A minibinder against a Pyrobaculum ferredoxin subunit

The binder covers a surface of strands, loops and short helical stretches, where proline, valine, leucine and tryptophan side chains lie among lysines and an arginine. The target is a Pyrobaculum protein classed with the ferredoxin subunits of nitrite reductase and ring-hydroxylating dioxygenase.

Target sequence: MVMVKVIEVAKLPEKAPVPVAVGTKALLVVKDGDKIYVADGICPHGRWLLSLGTYRDGHLTCKGHGTVYNLETGEGELKGYKYYIRTYEAVIKDGAVYVEI

Starting binder, 69 residues: SPYLLAMDAQAFLRFARAMQAEKRRDPDMNIFRSPDFRRMVDELLRAYAKDLSPAELAELRAIRRELFQ

Backbone model:
């Protein structure tokens, strides 16, 4: 298993989702103080880019249909339906975020 | 823009390549019809075009064309 560098921590805006490419995948990254969330970048419901959505208090609202994802668990909900995105454990080393892909 | 903080020219090129791969896997994704996404890509292109080699810029312009065709 290989740890892959995602982004330098210093490049992450506070409480604002950004897209980061790792290989051929677009990932979602959010920094909120000491918490750094990393997840799949494409919403499985409607296939939207999640980094264009809105972040608030550990949750991301997809811009498409408004599914709200808990970035700690990857569980999303819209109108009683559940959707899931993969989350990645962020490891901070030498000022950068790493994940296992 | 938070995207300009998070990226440099090479990061933008890698992002464009990842979105190209996504388009090829699922050409009908709604994101490729999004004016917000198109504006994001165009903002990044304007910001970083001068920091790309001619070959890299040509590749990026071809990717943009593919994404929004």
């Amino acid at each position: 298993m290989v740890m892959v560098k995602v982004i330098e921590v210093a490049k992450l805006p506070e409480k604002a989702p950004v897209p980061v490419a790792v290989g051929t995948k677009a990932l979602l990254v959010v920094k909120d103080g000491d918490k750094i969330y990393v997840a799949d970048g494409i919403c499985p419901h409607g296939r939207w880019l999640l980094s264009l959505g809105t972040y608030r208090d550990g949750h991301l609202t997809c811009k498409g249909h408004g599914t709200v994802y808990n970035l700690e668990t990857g569980e999303g909900e819209l109108k009683g339906y559940k959707y899931y995105i993969r989350t990645y454990e962020a490891v901070i080393k030498d000022g950068a975020v790493y994940v296992e892909i | 823009s938070p995207y300009l903080l998070a990226m440099d020219a090479q990061a933008f090129l890698r992002f464009a390549r990842a979105m190209q791969a996504e388009k090829r896997r699922d050409p009908d994704m709604n994101i490729f019809r999004s004016p917000d996404f198109r504006r994001m890509v165009d903002e990044l292109l304007r910001a970083y075009a001068k920091d790309l080699s001619p070959a890299e810029l040509a590749e990026l312009r071809a990717i943009r064309r593919e994404l929004f065709q």

All structures and binding changes here are computational predictions, not observations. Each trial alters the baseline, the best design so far, and swaps carry forward only where stated.

1. I31V shortens a binder loop residue that rests on target Trp48 and Leu49. Benchmarked against the baseline, the variant ranks higher for predicted binding. Val31 keeps both contacts and adds a backbone hydrogen bond with target Arg47, while binder Asn30 gains one with target Gly46. The smaller side chain probably lets the two loops settle together. I31V carries forward.

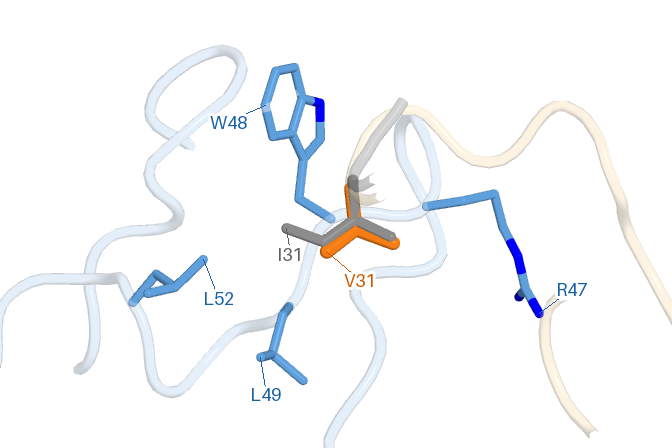
I31V, with the old side chain gray, the new one orange, and target Arg47, Trp48, Leu49 and Leu52 blue. Only one of the repeated predictions is pictured each time, with dashes for its possible hydrogen bonds; the description keeps to bonds found in a majority of the models.

2. D8L replaces a binder loop aspartate that forms a salt bridge with target Lys11. Once it is introduced, the design is predicted to bind far more weakly. No reliable bound arrangement emerges, so the new contacts are unknown, but losing the charge pair is a plausible cause.

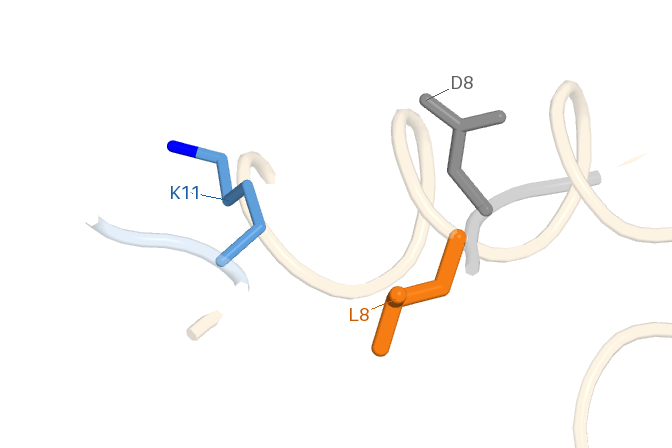
D8L beside target Lys11.

3. Y3R and F37M come together. In binder helix 1, Tyr3 touches target Val18 and Pro19 and hydrogen-bonds to the Ser51 backbone; in helix 3, Phe37 lies against target Leu49 and Leu52. The binder carrying both greatly underperforms the baseline in modelled binding. The new residues keep those partners, but hydrogen bonds to target Thr24 and Arg47 disappear elsewhere. Flexible chains may fit less well than aromatic rings, though neither swap can be blamed alone.

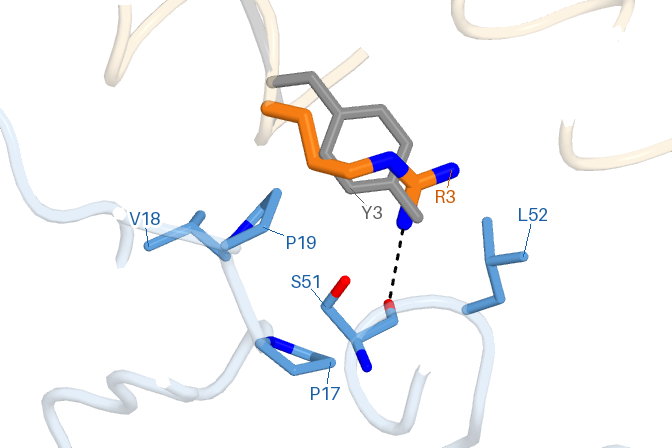
Y3R near target Val18, Pro19 and Ser51.

4. Y3D changes only that tyrosine, the partner of target Val18, Pro19 and Ser51. This variant's computed binding is far weaker than the baseline's. Asp3 touches only target Pro13, which binder Pro2 and Leu5 no longer reach. A short, charged side chain presumably cannot replace either the ring's packing or its hydrogen bond.

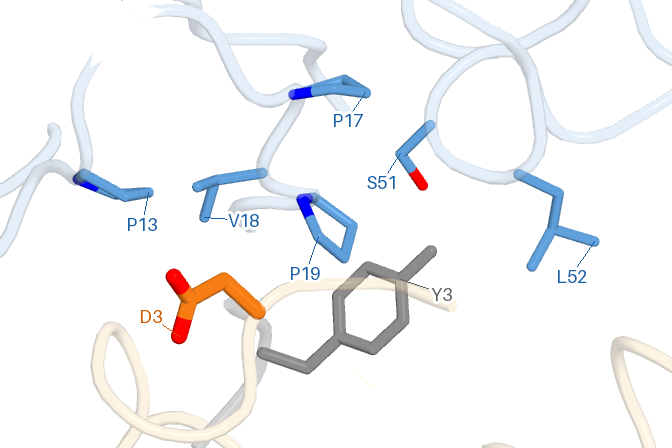
Y3D near target Pro13, Val18, Pro19 and Ser51.

5. L5K replaces a leucine in binder helix 1 that touches target Lys11 and Pro13. The change increases predicted affinity. Lys5 keeps both neighbours and adds target Leu12, although so small a difference does not clearly explain the gain. L5K carries forward.

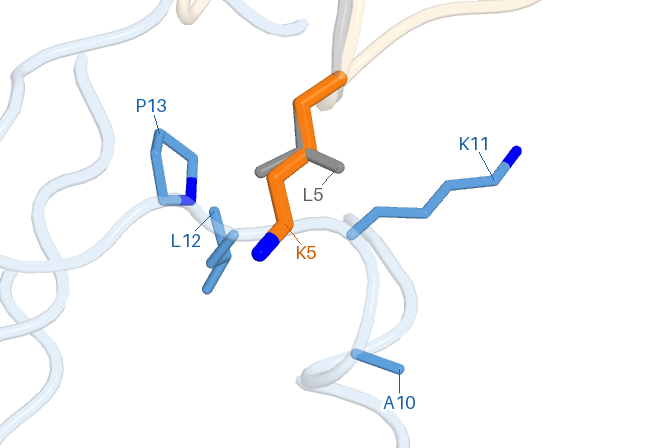
L5K beside target Lys11, Leu12 and Pro13.

6. A6E and M7V alter the end of binder helix 1 and the following loop, where Ala6 meets target Val18 and Met7 meets target Pro19. Against the baseline, the pair ranks far lower for predicted binding. The binder can no longer be placed with confidence. Glutamate may crowd a nonpolar spot, or valine may lack methionine's reach; the trial cannot separate the two.

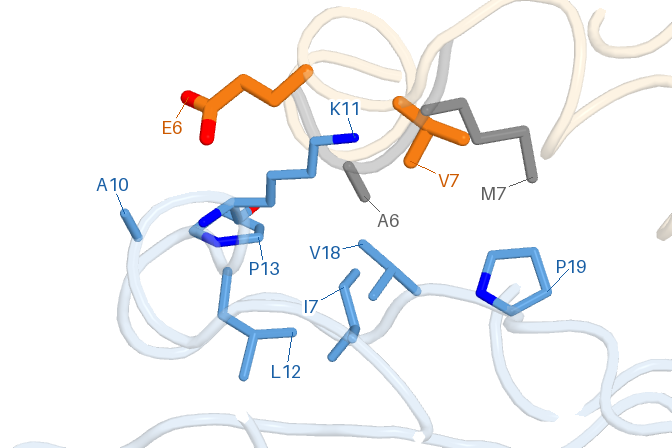
A6E and M7V, laid onto the baseline's pose, near target Leu12, Pro13, Val18 and Pro19.

7. A18V and S34D change an alanine in binder helix 2 that touches target Thr24 and a loop serine that touches target Trp48. With both introduced, the design is expected to bind more tightly. Binder Val18 spreads across target Thr24, Lys25 and Ala26, and Asp34 keeps target Trp48 while adding a salt bridge to Lys63. The broader packing, the charge pair or both may outweigh the contacts that binder Ala21 and Arg25 lose with target Thr24. Both swaps carry forward.

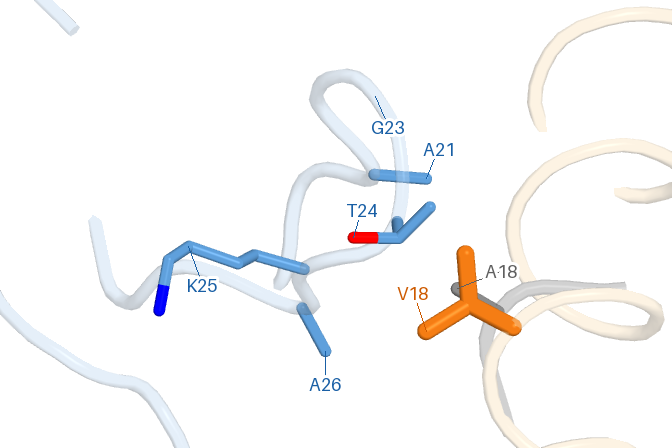
A18V beside target Thr24, Lys25 and Ala26.

8. V31E puts a charge where the binder's valine lies against target Trp48 and Leu49 and pairs with the Arg47 backbone. This binder underperforms the baseline in predicted binding. Glu31 trades those contacts for a hydrogen bond to the backbone of target Leu49, and binder Asn30 loses its backbone pairing too. A compact nonpolar residue seems to help seat the whole loop.

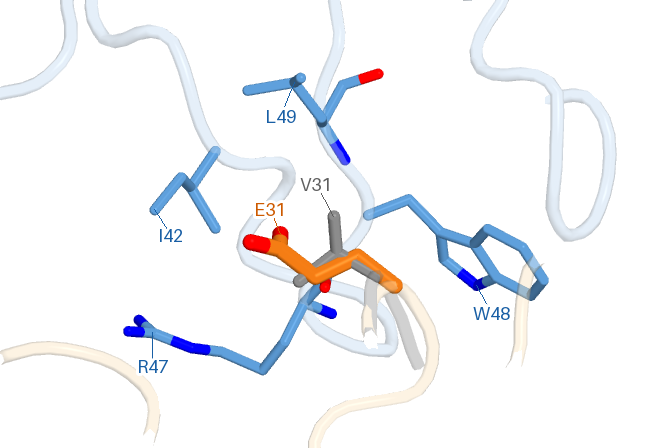
V31E among target Ile42, Arg47, Trp48 and Leu49.

9. D8L returns on the current baseline, again replacing the aspartate paired with target Lys11. Its modelled binding is weaker than the baseline's. Leu8 touches the lysine but cannot form a salt bridge, and binder Tyr3 loses its hydrogen bond to target Ser51. Both trials of this swap suggest that the charge matters.

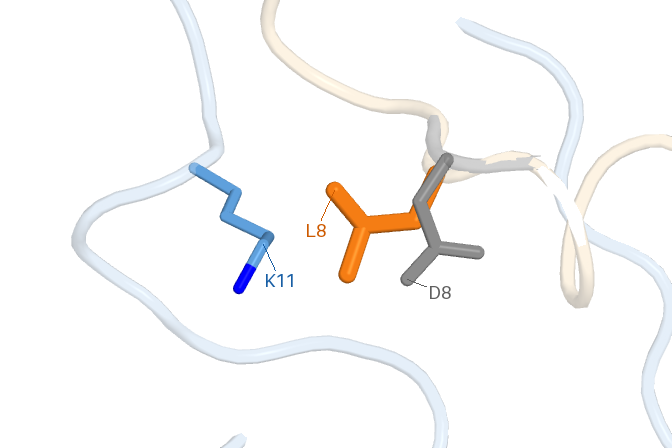
D8L next to target Lys11.

10. P2N replaces the proline at the start of binder helix 1, which rests on target Pro13. The change leaves predicted affinity about the same. Asn2 makes the same contact, so the proline ring appears unnecessary for it.

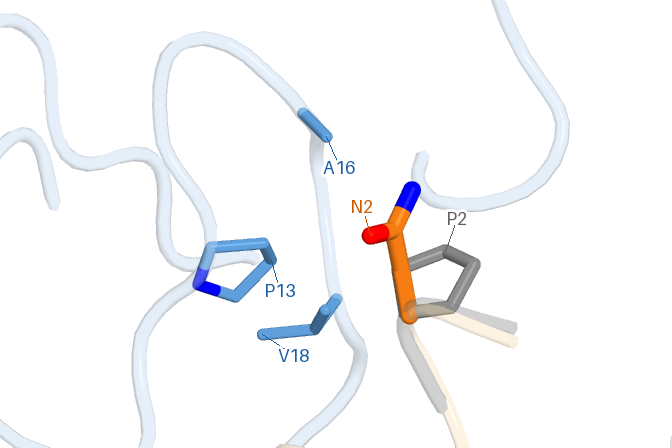
P2N near target Pro13, Ala16 and Val18.

11. M19W enlarges a residue in binder helix 2 that only grazes target Ala26 and Ile42. Benchmarked against the baseline, it ranks lower for computed binding. Trp19 presses on both and on target Leu49, but helix 1 loses contacts with target Leu12, Pro13 and Val18. The bulky ring may improve its own fit by displacing another part of the binder.

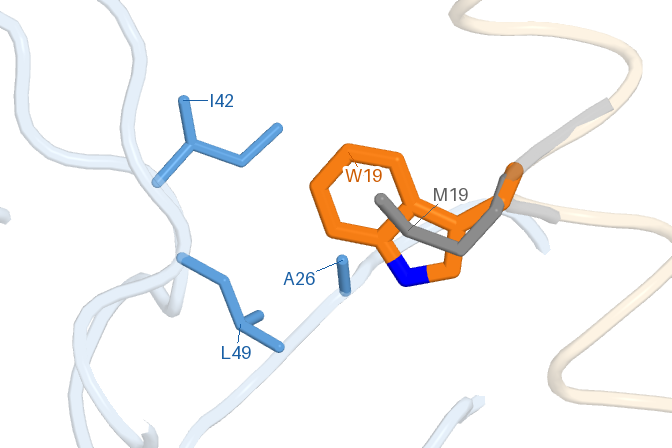
M19W among target Ala26, Ile42 and Leu49.

12. V18L lengthens the binder valine lying across target Thr24, Lys25 and Ala26. Once it is introduced, predicted binding is neither appreciably tighter nor weaker. Leu18 also reaches target Ala21, while binder Tyr3 loses target Val18. Valine may already supply the useful packing here.

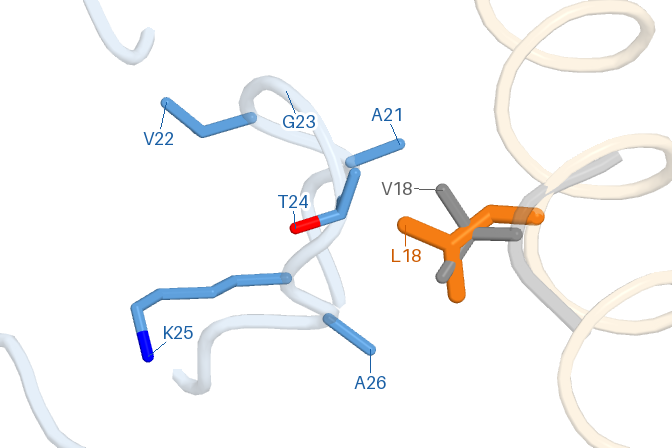
V18L near target Ala21, Thr24, Lys25 and Ala26.

13. K5A trims the binder lysine that touches target Lys11, Leu12 and Pro13. The binder carrying it roughly matches the baseline in modelled binding. Ala5 merely brushes target Lys11, and binder Pro2 picks up target Ala16. The lysine's packing therefore seems dispensable in this baseline.

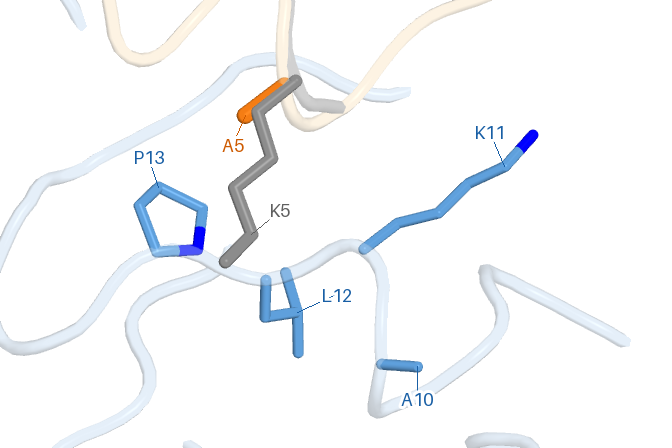
K5A beside target Lys11, Leu12 and Pro13.

14. P2I and N30L come together. Binder Pro2 touches target Pro13, while binder Asn30 hydrogen-bonds with the backbone of target Gly46 and Arg47 and leans on Trp48. The variant's predicted binding is weaker than the baseline's. Ile2 adds target Val18; Leu30 keeps its packing but loses the hydrogen bonds, and binder Tyr3 loses its bond to target Ser51. Those missing bonds are a likely cause, although neither swap is tested alone.

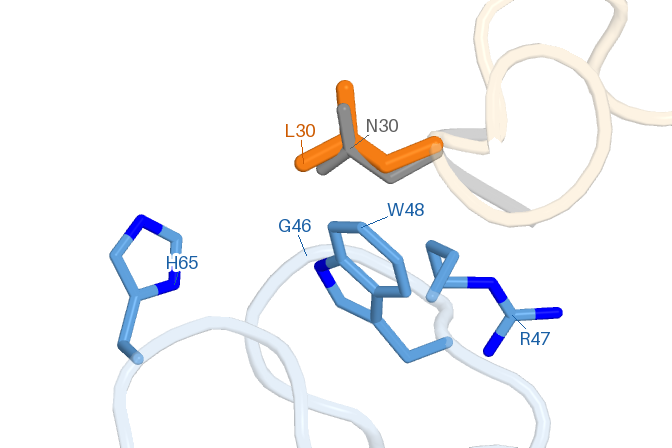
N30L near target Gly46, Arg47, Trp48 and His65.

15. K5L restores leucine where the binder's lysine meets target Lys11, Leu12 and Pro13. The change does not appreciably alter computed affinity. Leu5 touches only target Pro13. The contacts do not explain why lysine helps in trial 5 yet reverting costs nothing now; its benefit may depend on the rest of the binder.

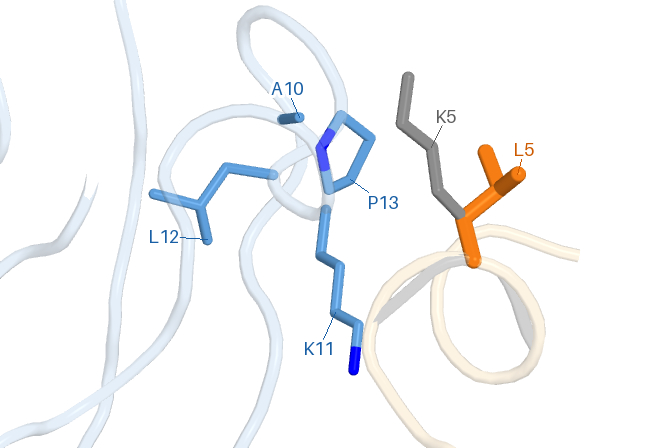
K5L beside target Lys11, Leu12 and Pro13.

16. V18I adds a carbon to the binder valine on target Thr24, Lys25 and Ala26. Against the baseline, it ranks about equally for predicted binding. Like leucine, Ile18 keeps these contacts and adds target Ala21, suggesting that the site accepts extra bulk without rewarding it.

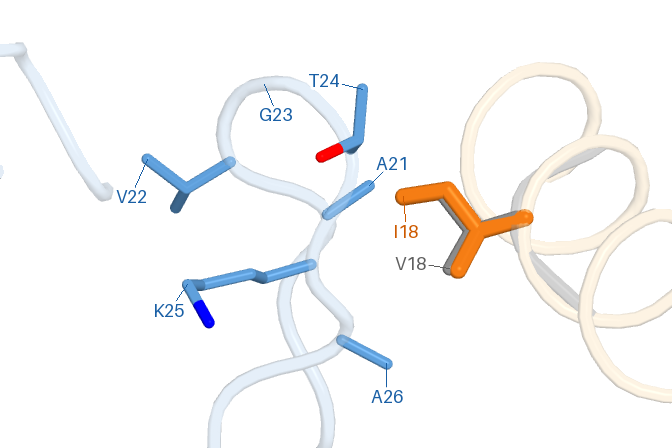
V18I near target Ala21, Thr24, Lys25 and Ala26.

17. E22L replaces a glutamate in binder helix 2 that forms a salt bridge with target Arg47. With leucine in place, the design is expected to bind about as tightly as before. Leu22 settles against target Ile42 instead. That packing may compensate, or the bridge may be redundant because binder Asp26 also pairs with the arginine.

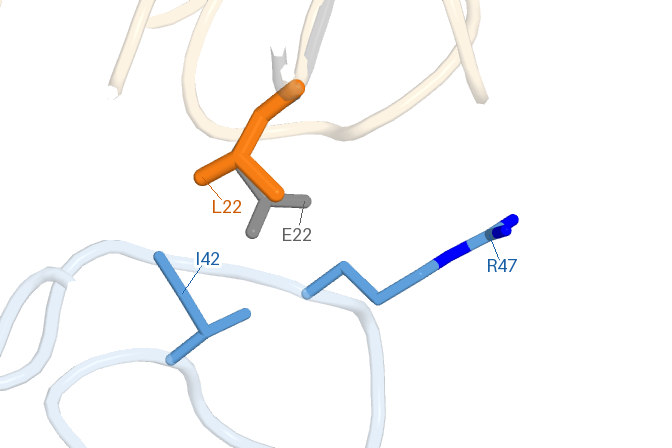
E22L near target Ile42 and Arg47.

18. F15N replaces a ring in binder helix 2 that spans target Pro19 and Ala26. This binder underperforms the baseline in predicted binding. Asn15 shifts to target Val20 and Ala21, hydrogen-bonding to the latter's backbone, while binder Tyr3 and Met7 lose contacts. The new bond apparently cannot replace the nonpolar packing around target Pro19.

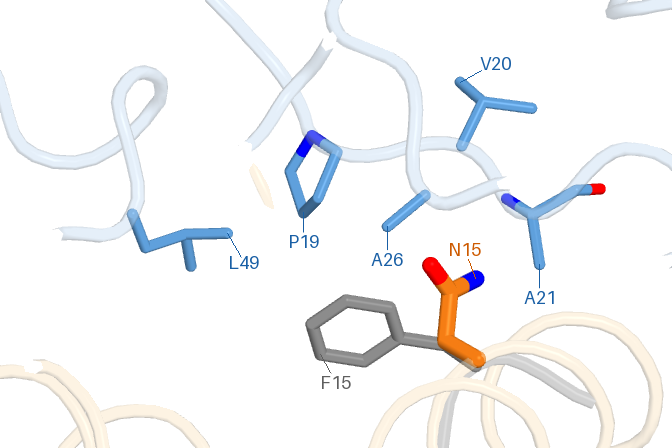
F15N among target Pro19, Val20, Ala21 and Ala26.

19. E22H again replaces the binder glutamate paired with target Arg47. The variant's modelled binding is on par with the baseline's. His22 only skims target Thr24 and Ile42. With so little replacing it, the salt bridge probably contributes little.

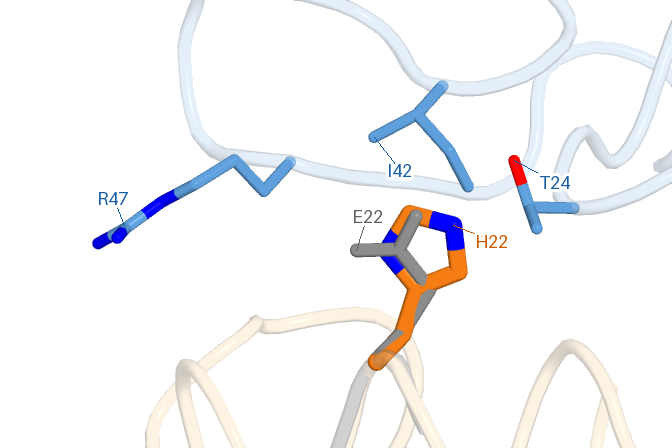
E22H near target Thr24, Ile42 and Arg47.

The best design is the one from trial 7, carrying L5K, A18V, I31V and S34D. It ranks far above the start for predicted binding, and its interface is modelled with confidence.

Final sequence: SPYLKAMDAQAFLRFARVMQAEKRRDPDMNVFRDPDFRRMVDELLRAYAKDLSPAELAELRAIRRELFQ

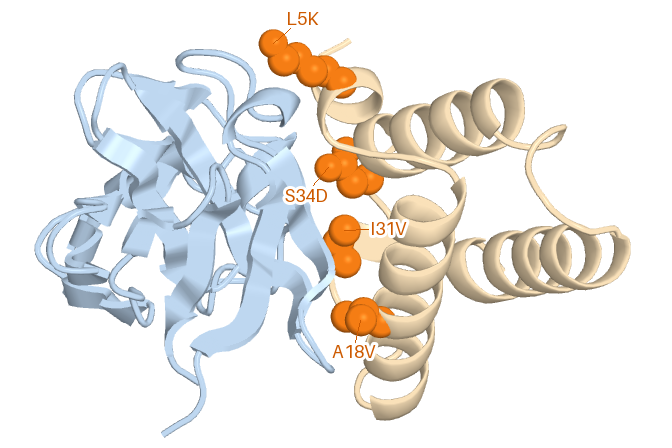
The final complex, with the target pale blue, the binder pale orange and the side chains that differ from the start as orange spheres.

The predictions favor a binder that covers the target's nonpolar patch around Val18, Pro19, Leu49 and Leu52. Aromatic rings at binder positions 3 and 15 have the clearest support. Binder Ala6, Met7 and Phe37 are sensible to retain, although they are changed only in paired swaps. Against the target loop from Gly46 to Leu49, the predictions favor a small nonpolar valine at binder position 31 and intact hydrogen bonds from its neighbour Asn30.

Among the charges, they favor binder Asp8 opposite target Lys11. Binder Asp34, opposite target Lys63, shares its gain with valine at position 18, where leucine and isoleucine serve about equally well. Binder positions 2, 5 and 22 tolerate the single swaps tried on the final baseline. The changes to avoid are small polar replacements for the rings at 3 and 15, loss of the acid at 8, glutamate at 31 and tryptophan-sized bulk at 19.